The binder covers a patch of β-strands and adjoining loops on a lipocalin-like domain-containing protein from Hoylesella buccalis, a surface that mixes aromatic and aliphatic side chains with charged ones.

Target sequence, possibly a single domain of the protein: MTSCGDDDSVEDISFVKGELYQTTWSGQQVYYDNQGNVKAVEHFYLEFQKEPTAYYIQTDEEDIQRKSFTYKIEGKMLYAVDGVIFGHWTILEKTKNKMTMQAFKPKKCLVVLNRIS

Starting design, an 80-residue minibinder: SPDIDFFIRFLEERLRRYGEYYTEEERRLLRRAIELLKELSAEASEEVRERVRRLEAELERIGPSSAIAEIRAALARANQ

Folding the sequences together gives this model.
């Protein structure tokens, strides 16, 4: 819907090549029930190296598990294979320190990333 | 090509993770797409590229489902 037009939402939310190299993000994957309410949230970290290599990092209790996955960015999409966050993720919101991405598996799910470094 | 190989792996993993939720027809189409992309990866001729485009057009005529949309997107990206 058209609001007062006070937002700068016209910014390009596409990825720039190399943008994710050597970045680390705190992540949450949000799951919804059939009524659109938040059902569960999973926490993790993502570390992006030079494309195509990235790592999914999960800390529970005192264990740290770091598992590699393969990624590719193109336009406003991030594709991930070989890992926990497998999917075709589309950027919904992107700022310098935050990204919200959406995929369907086959139900909608969201990943929210907040940059740590 | 690394890009084509990436989308082959993406579709193969999609079949493995979500294939049981697809119809038989959707699984067949997904396997056809995987095979065709493997041909493209082995020999990226214009003839094979045109066959990829024809499959994309066929998928468009079938109509949208989550599975079909993902296959179409992967084919388009791999064939660029």
């Amino acid at each position: 819907m058209t609001s007062c037009g006070d937002d700068d939402s016209v910014e390009d939310i596409s990825f720039v090549k190399g943008e994710l190299y050597q970045t680390t993000w705190s992540g949450q994957q949000v799951y919804y029930d059939n009524q659109g309410n938040v059902k569960a949230v999973e926490h993790f970290y993502l570390e992006f190296q030079k494309e195509p290599t990235a790592y999914y990092i999960q800390t529970d209790e005192e264990d740290i598990q770091r598992k590699s996955f393969t990624y590719k960015i193109e336009g406003k999409m991030l594709y991930a294979v070989d890992g926990v966050i497998f999917g075709h993720w589309t950027i919904l919101e992107k700022t310098k320190n935050k990204m919200t991405m959406q995929a369907f598996k086959p139900k909608k799910c969201l990943v929210v990333l907040n940059r740590i470094s | 090509s690394p890009d084509i190989d990436f989308f082959i792996r993406f579709l193969e993993e999609r079949l493995r993770r979500y294939g049981e939720y697809y119809t038989e027809e959707e699984r067949r189409l997904l396997r056809r797409a995987i095979e065709l992309l493997k041909e493209l990866s082995a020999e990226a001729s214009e003839e094979v590229r045109e066959r990829v485009r024809r499959l994309e057009a066929e998928l468009e005529r079938i109509g949208p489902s989550s599975a079909i949309a993902e296959i179409r997107a992967a084919l388009a990206r791999a064939n660029q």

Helix 1 of the binder runs across the target's K72, Y79, V81, D82 and F86, while helix 4 reaches E74 and H88. All structures and binding effects described here are computed, not measured. Substitutions are always in the binder, and each variant is made from and compared with the baseline, the best design so far.

Q: What happens with D3Y, F10I and E70R together?

A: The modelled interaction gets much weaker, and no reliable pose emerges. In the baseline, D3 forms a salt bridge with target K72, F10 lies against target Y79, V81, F86, G87 and H88, and E70 hydrogen-bonds to H88. Removing an acid, removing a ring and reversing a charge could each contribute.

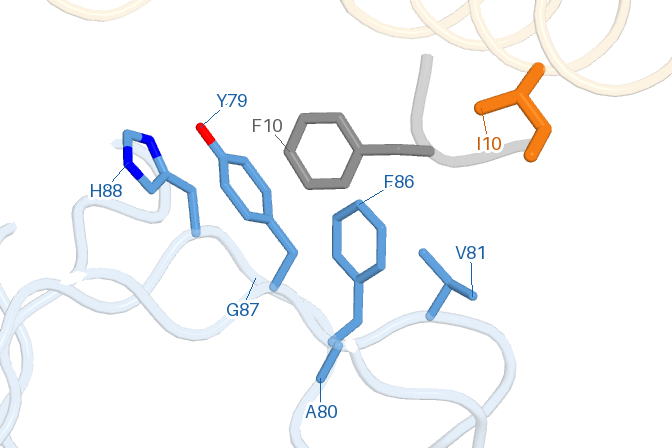
F10I, overlaid on the baseline pose near target Y79, V81 and H88, with the old side chain gray, the new one orange and target residues blue. These views use one predicted model apiece and draw its polar contacts as dashes; the discussion ignores those that don't recur across predictions.

Q: How does the pair F6E and F10H fare?

A: It is predicted to be very damaging, leaving the binder's placement uncertain. F6 normally rests on target T70, K72, Y79 and V81, beside F10 on helix 1. A charged glutamate and a polar histidine are probably poor covers for these largely nonpolar surfaces.

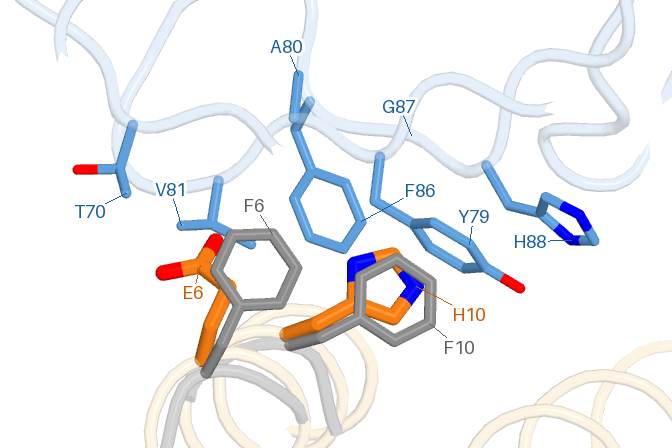
F6E and F10H, overlaid on the baseline pose near target T70, Y79, V81 and H88.

Q: What about F10T with R77L?

A: The result is a large predicted loss, with no dependable pose. Threonine is too small to span the surface under F10, and leucine cannot reproduce the salt bridge from R77 on helix 4 to target E74. Either could account for the outcome.

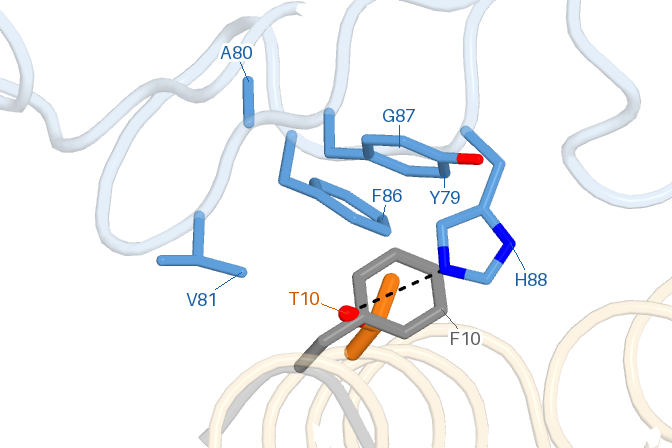
F10T near target Y79, V81, F86 and H88.

Q: What does F6A do alone?

A: It is expected to hurt badly, and the complex cannot be modelled with confidence. Alanine leaves only a methyl group where a ring covered target T70, K72, Y79 and V81. This single substitution suggests that the ring anchors helix 1.

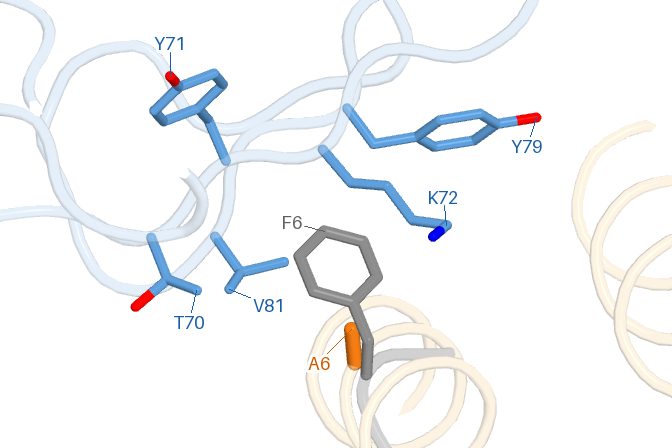
F6A, overlaid on the baseline pose near target T70, K72, Y79 and V81.

Q: What follows from R14Q and Y18L, further along helix 1?

A: The modelled interaction gets much stronger, and this variant becomes the baseline. R14 lay against target F86 and hydrogen-bonded to the backbone of target F104, whereas Q14 only grazes F86 and G87. L18 keeps the contacts of Y18 with target F86 and K105, and binder F10 loses touch with F86. Smaller side chains may fit these loops more easily, and losing a positive charge near K105 may help, but neither substitution is isolated.

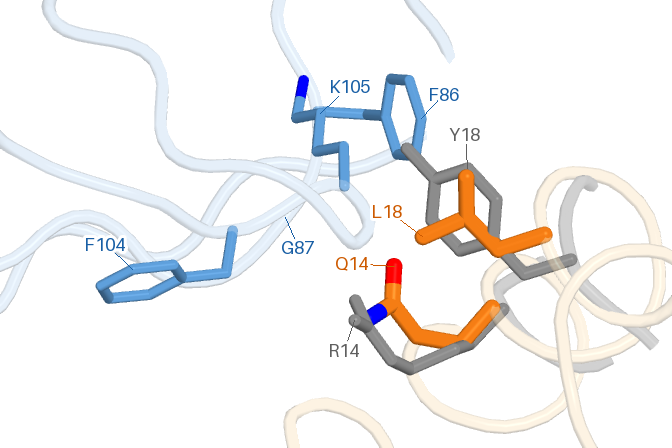
R14Q and Y18L near target F86, G87, F104 and K105.

Q: What is the effect of R9Q, R17H and I68L?

A: Together they are predicted to be very harmful. Position 9 trades a salt bridge with target D82 for packing on V81. Position 17 stays on target F86 but loses its hydrogen bond to the G83 backbone. Position 68, on helix 4, has no lasting target contact either way. The blame cannot be divided from this variant alone.

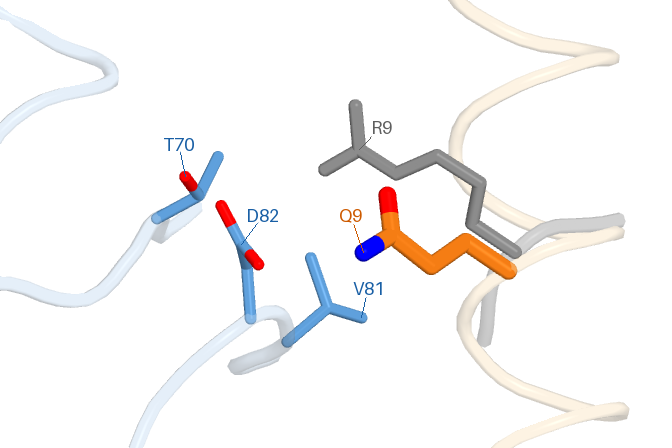
R9Q near target T70, V81 and D82.

Q: And R17H by itself?

A: This gives a predicted loss. Histidine still meets target F86 but, being shorter than arginine, does not reach the G83 backbone. New contacts from binder L18 to target P106 and from binder S66 to target F104 apparently do not compensate in this setting.

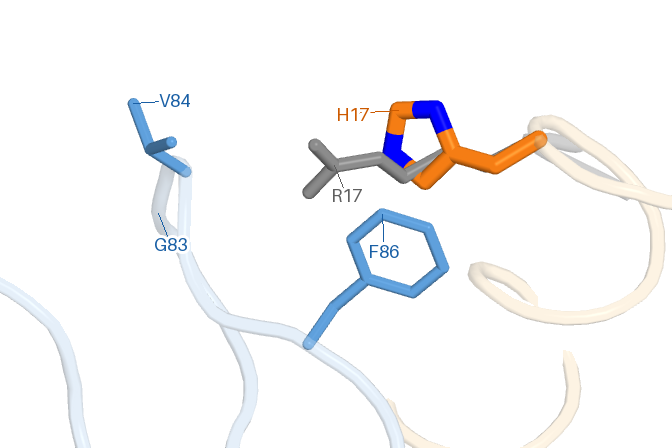
R17H near target G83, V84 and F86.

Q: How does G63F, in a binder loop, turn out?

A: The modelled interaction gets weaker. Neither residue touches the target consistently, and binder S66 gains a contact with target F104, so the contacts do not explain the result. Glycine permits backbone angles that phenylalanine disfavors, which may matter in this loop.

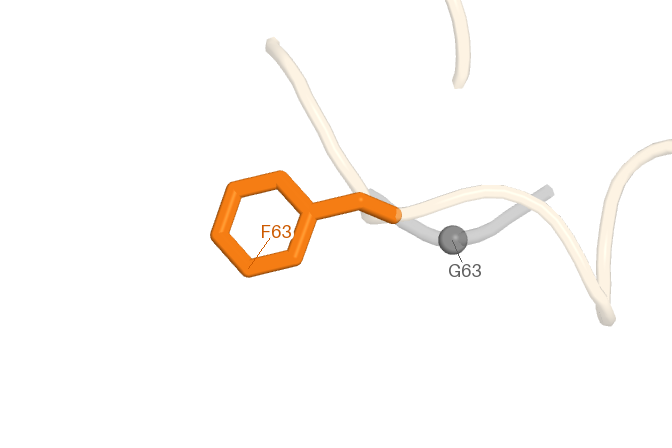
G63F, with no target residue close enough to be drawn.

Q: What if S1D, R17H and E39R are combined?

A: The combination is expected to hurt considerably. H17 again keeps target F86 and loses the bond to G83, while binder L18 picks up target P106. Positions 1, at the chain's start, and 39, on helix 2, stay clear of the target. The predicted loss exceeds that of R17H alone, for reasons the contacts do not reveal.

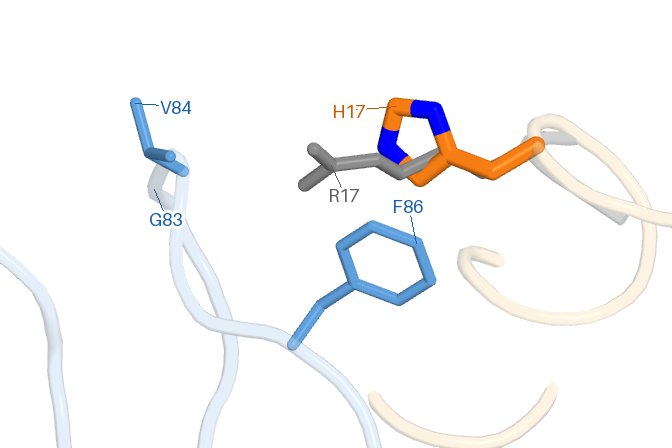
R17H near target G83, V84 and F86.

Q: What comes of F6Y with S66V?

A: A large predicted loss follows, and the pose becomes unreliable. Tyrosine adds a hydroxyl to the ring lying on target Y79 and V81, where it may lack room or a partner. Valine adds branching on helix 4, where serine only brushed target F104 and P106. Their effects cannot be separated.

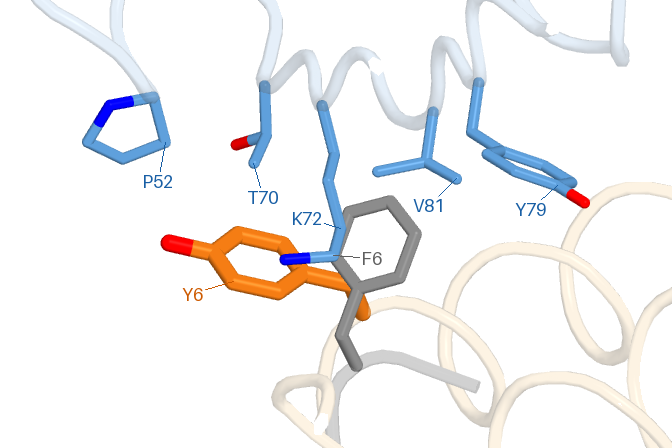
F6Y near target T70, K72, Y79 and V81.

Q: What does R9Q do on its own?

A: It is predicted to be helpful, and it joins R14Q and Y18L in the baseline. Q9 lightly touches target V81 in place of the salt bridge with D82, and binder R17 loses its hydrogen bond to target G83. These contacts do not explain the gain, though an exposed salt bridge can be worth little when water competes for both charges.

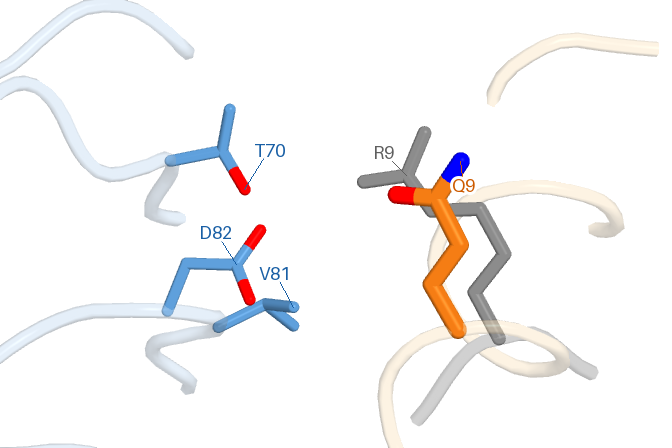
R9Q near target T70, V81 and D82.

Q: How do R17L, E70N and R77H perform together?

A: They are predicted to be highly damaging, and no convincing pose is found. Leucine replaces an arginine resting on target F86. The other substitutions shorten both polar links from helix 4, E70 to target H88 and R77 to target E74. Disturbing both at once is a plausible cause, though unproven.

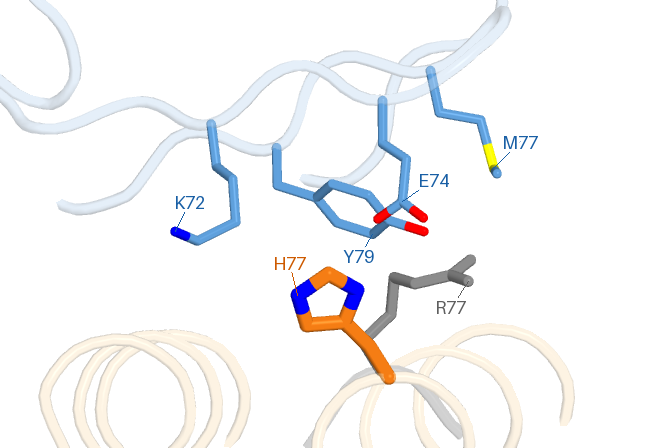
R77H, overlaid on the baseline pose near target K72, E74 and Y79.

Q: What happens with F6V?

A: The modelled interaction gets far weaker, without a trustworthy pose. F6 now covers target T70, Y71, K72, Y79 and V81. Valine is nonpolar but short, branched and less suited to a helix. Taken with F6A, this suggests that the site needs reach as well as hydrophobicity.

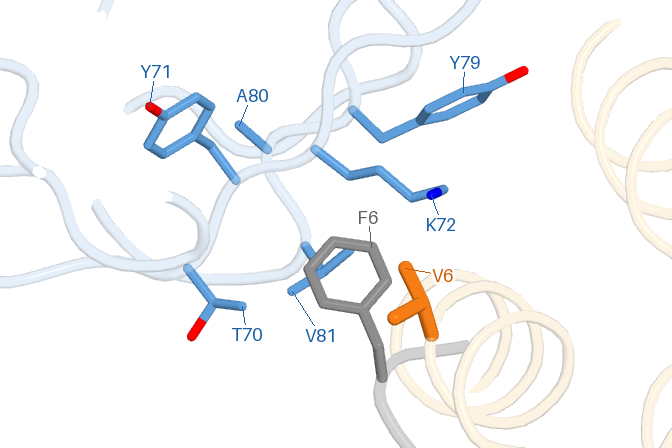
F6V near target T70, Y71, K72, Y79 and V81.

Q: What about F7Y, E13S and R17H, all on helix 1?

A: The set is predicted to be advantageous, and all three enter the baseline. Y7 keeps the ring's packing on target K72 and Y79 and adds a hydrogen bond to E74. E13 placed a negative charge beside target D82; S13 removes it and hydrogen-bonds to both that residue's side chain and its backbone, while keeping V81 and giving up F86.

H17 still meets target F86 and now also packs on and hydrogen-bonds to D82. Binder R16 gains a salt bridge with D82, and Q9 settles onto target V81 as F10 leaves it. Since R17H alone was a predicted loss earlier, its value may depend on its neighbors, but no single substitution can claim this gain.

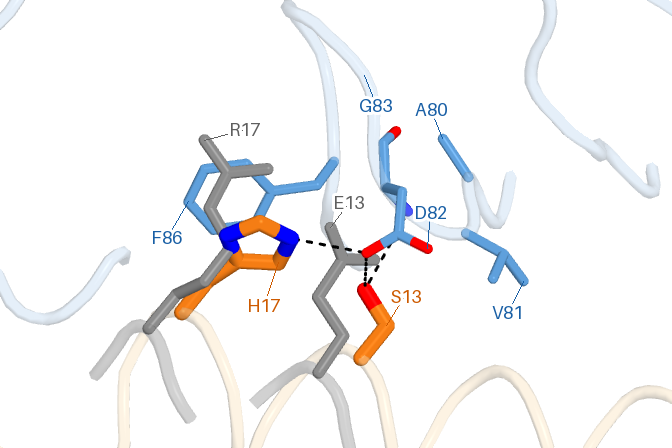
E13S and R17H near target V81, D82, G83 and F86.

Q: What is the outcome of Y21A?

A: It is expected to hurt severely, and the binder's position becomes uncertain. Y21, on helix 1, rests on target P106. Aromatic rings stack well against proline, and alanine offers little such surface, so this contact may secure the far end of the helix.

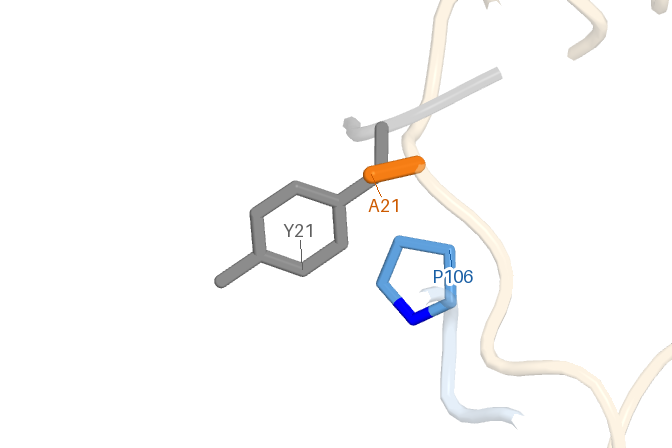
Y21A, overlaid on the baseline pose near target P106.

Q: How does F6E fare with F10Y?

A: The pair brings a large predicted loss and no credible pose. Glutamate again puts a charge where F6 covered target Y79 and V81, and tyrosine adds a hydroxyl where F10 meets target Y79, G87 and H88. Given the sensitivity of position 6, this says little about F10Y itself.

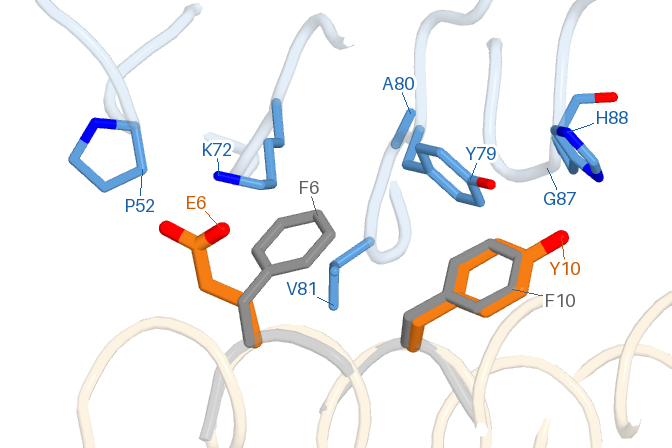
F6E and F10Y, overlaid on the baseline pose near target K72, Y79, V81 and H88.

Q: What results from F6W with Y21V?

A: The modelled interaction gets much weaker. W6 touches the same target residues as F6, and V21 still meets target P106, so contacts alone give no explanation. Tryptophan may fit awkwardly, or valine may cover the proline too thinly, in keeping with Y21A.

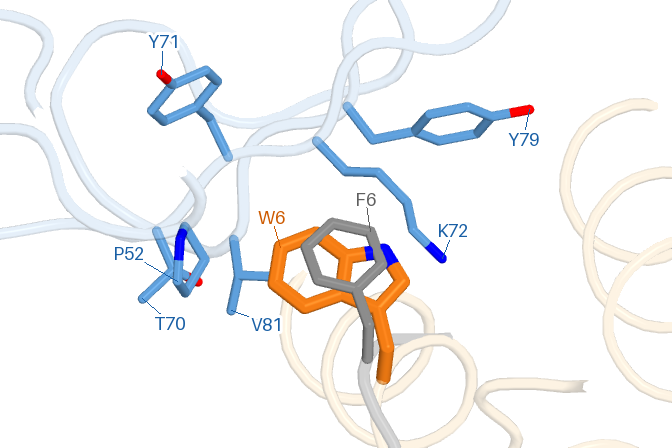
F6W near target T70, Y71, K72, Y79 and V81.

Q: What do H17E and E70K do?

A: They are predicted to be very harmful. The pose shifts, neither new residue holds a target contact, and binder S13 loses its hydrogen bonds to target D82. Glutamate would likely repel D82, with which H17 paired, while lysine reverses the charge that faced target H88. Either could displace the binder.

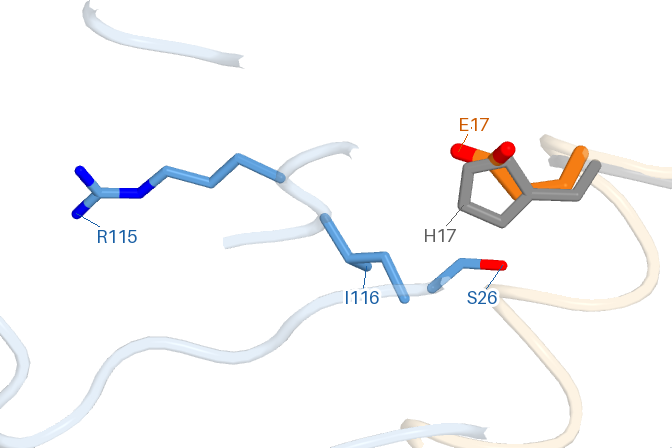
H17E, with the baseline binder overlaid on the new pose, near target S26, R115 and I116.

The best design overall carries F7Y, R9Q, E13S, R14Q, R17H and Y18L. Its modelled interface is confident, and it represents a large predicted gain over the start.

Final design: SPDIDFYIQFLESQLRHLGEYYTEEERRLLRRAIELLKELSAEASEEVRERVRRLEAELERIGPSSAIAEIRAALARANQ

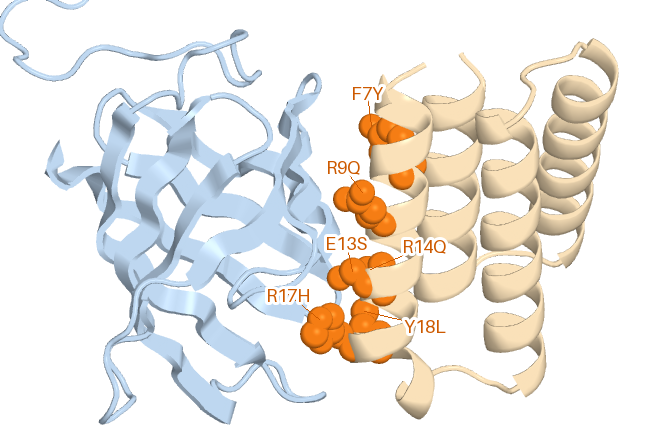
The final complex, with the target pale blue, the binder pale orange and side chains that differ from the start as orange spheres.

The predictions favor a helix laid across this target with aromatic supports: phenylalanine at binder position 6 over target Y79 and V81, and tyrosine at 21 on target P106. F10, against target Y79, G87 and H88, also looks worth keeping, although it is never changed alone. Tyrosine at 7 combines packing with a hydrogen bond to target E74.

Around target D82, the predictions favor neutral polar residues at binder positions 9, 13 and 17, with R16 supplying the opposite charge. Near target F86, they favor Q14 and L18 as a pair. The salt bridges from binder D3 to target K72 and binder R77 to target E74, and the hydrogen bond from binder E70 to target H88, are best retained, though the evidence comes only from combined substitutions. The predictions argue against shrinking the rings at 6 and 21, placing acids beside target D82, and replacing the binder's loop glycine at 63 with a bulky residue.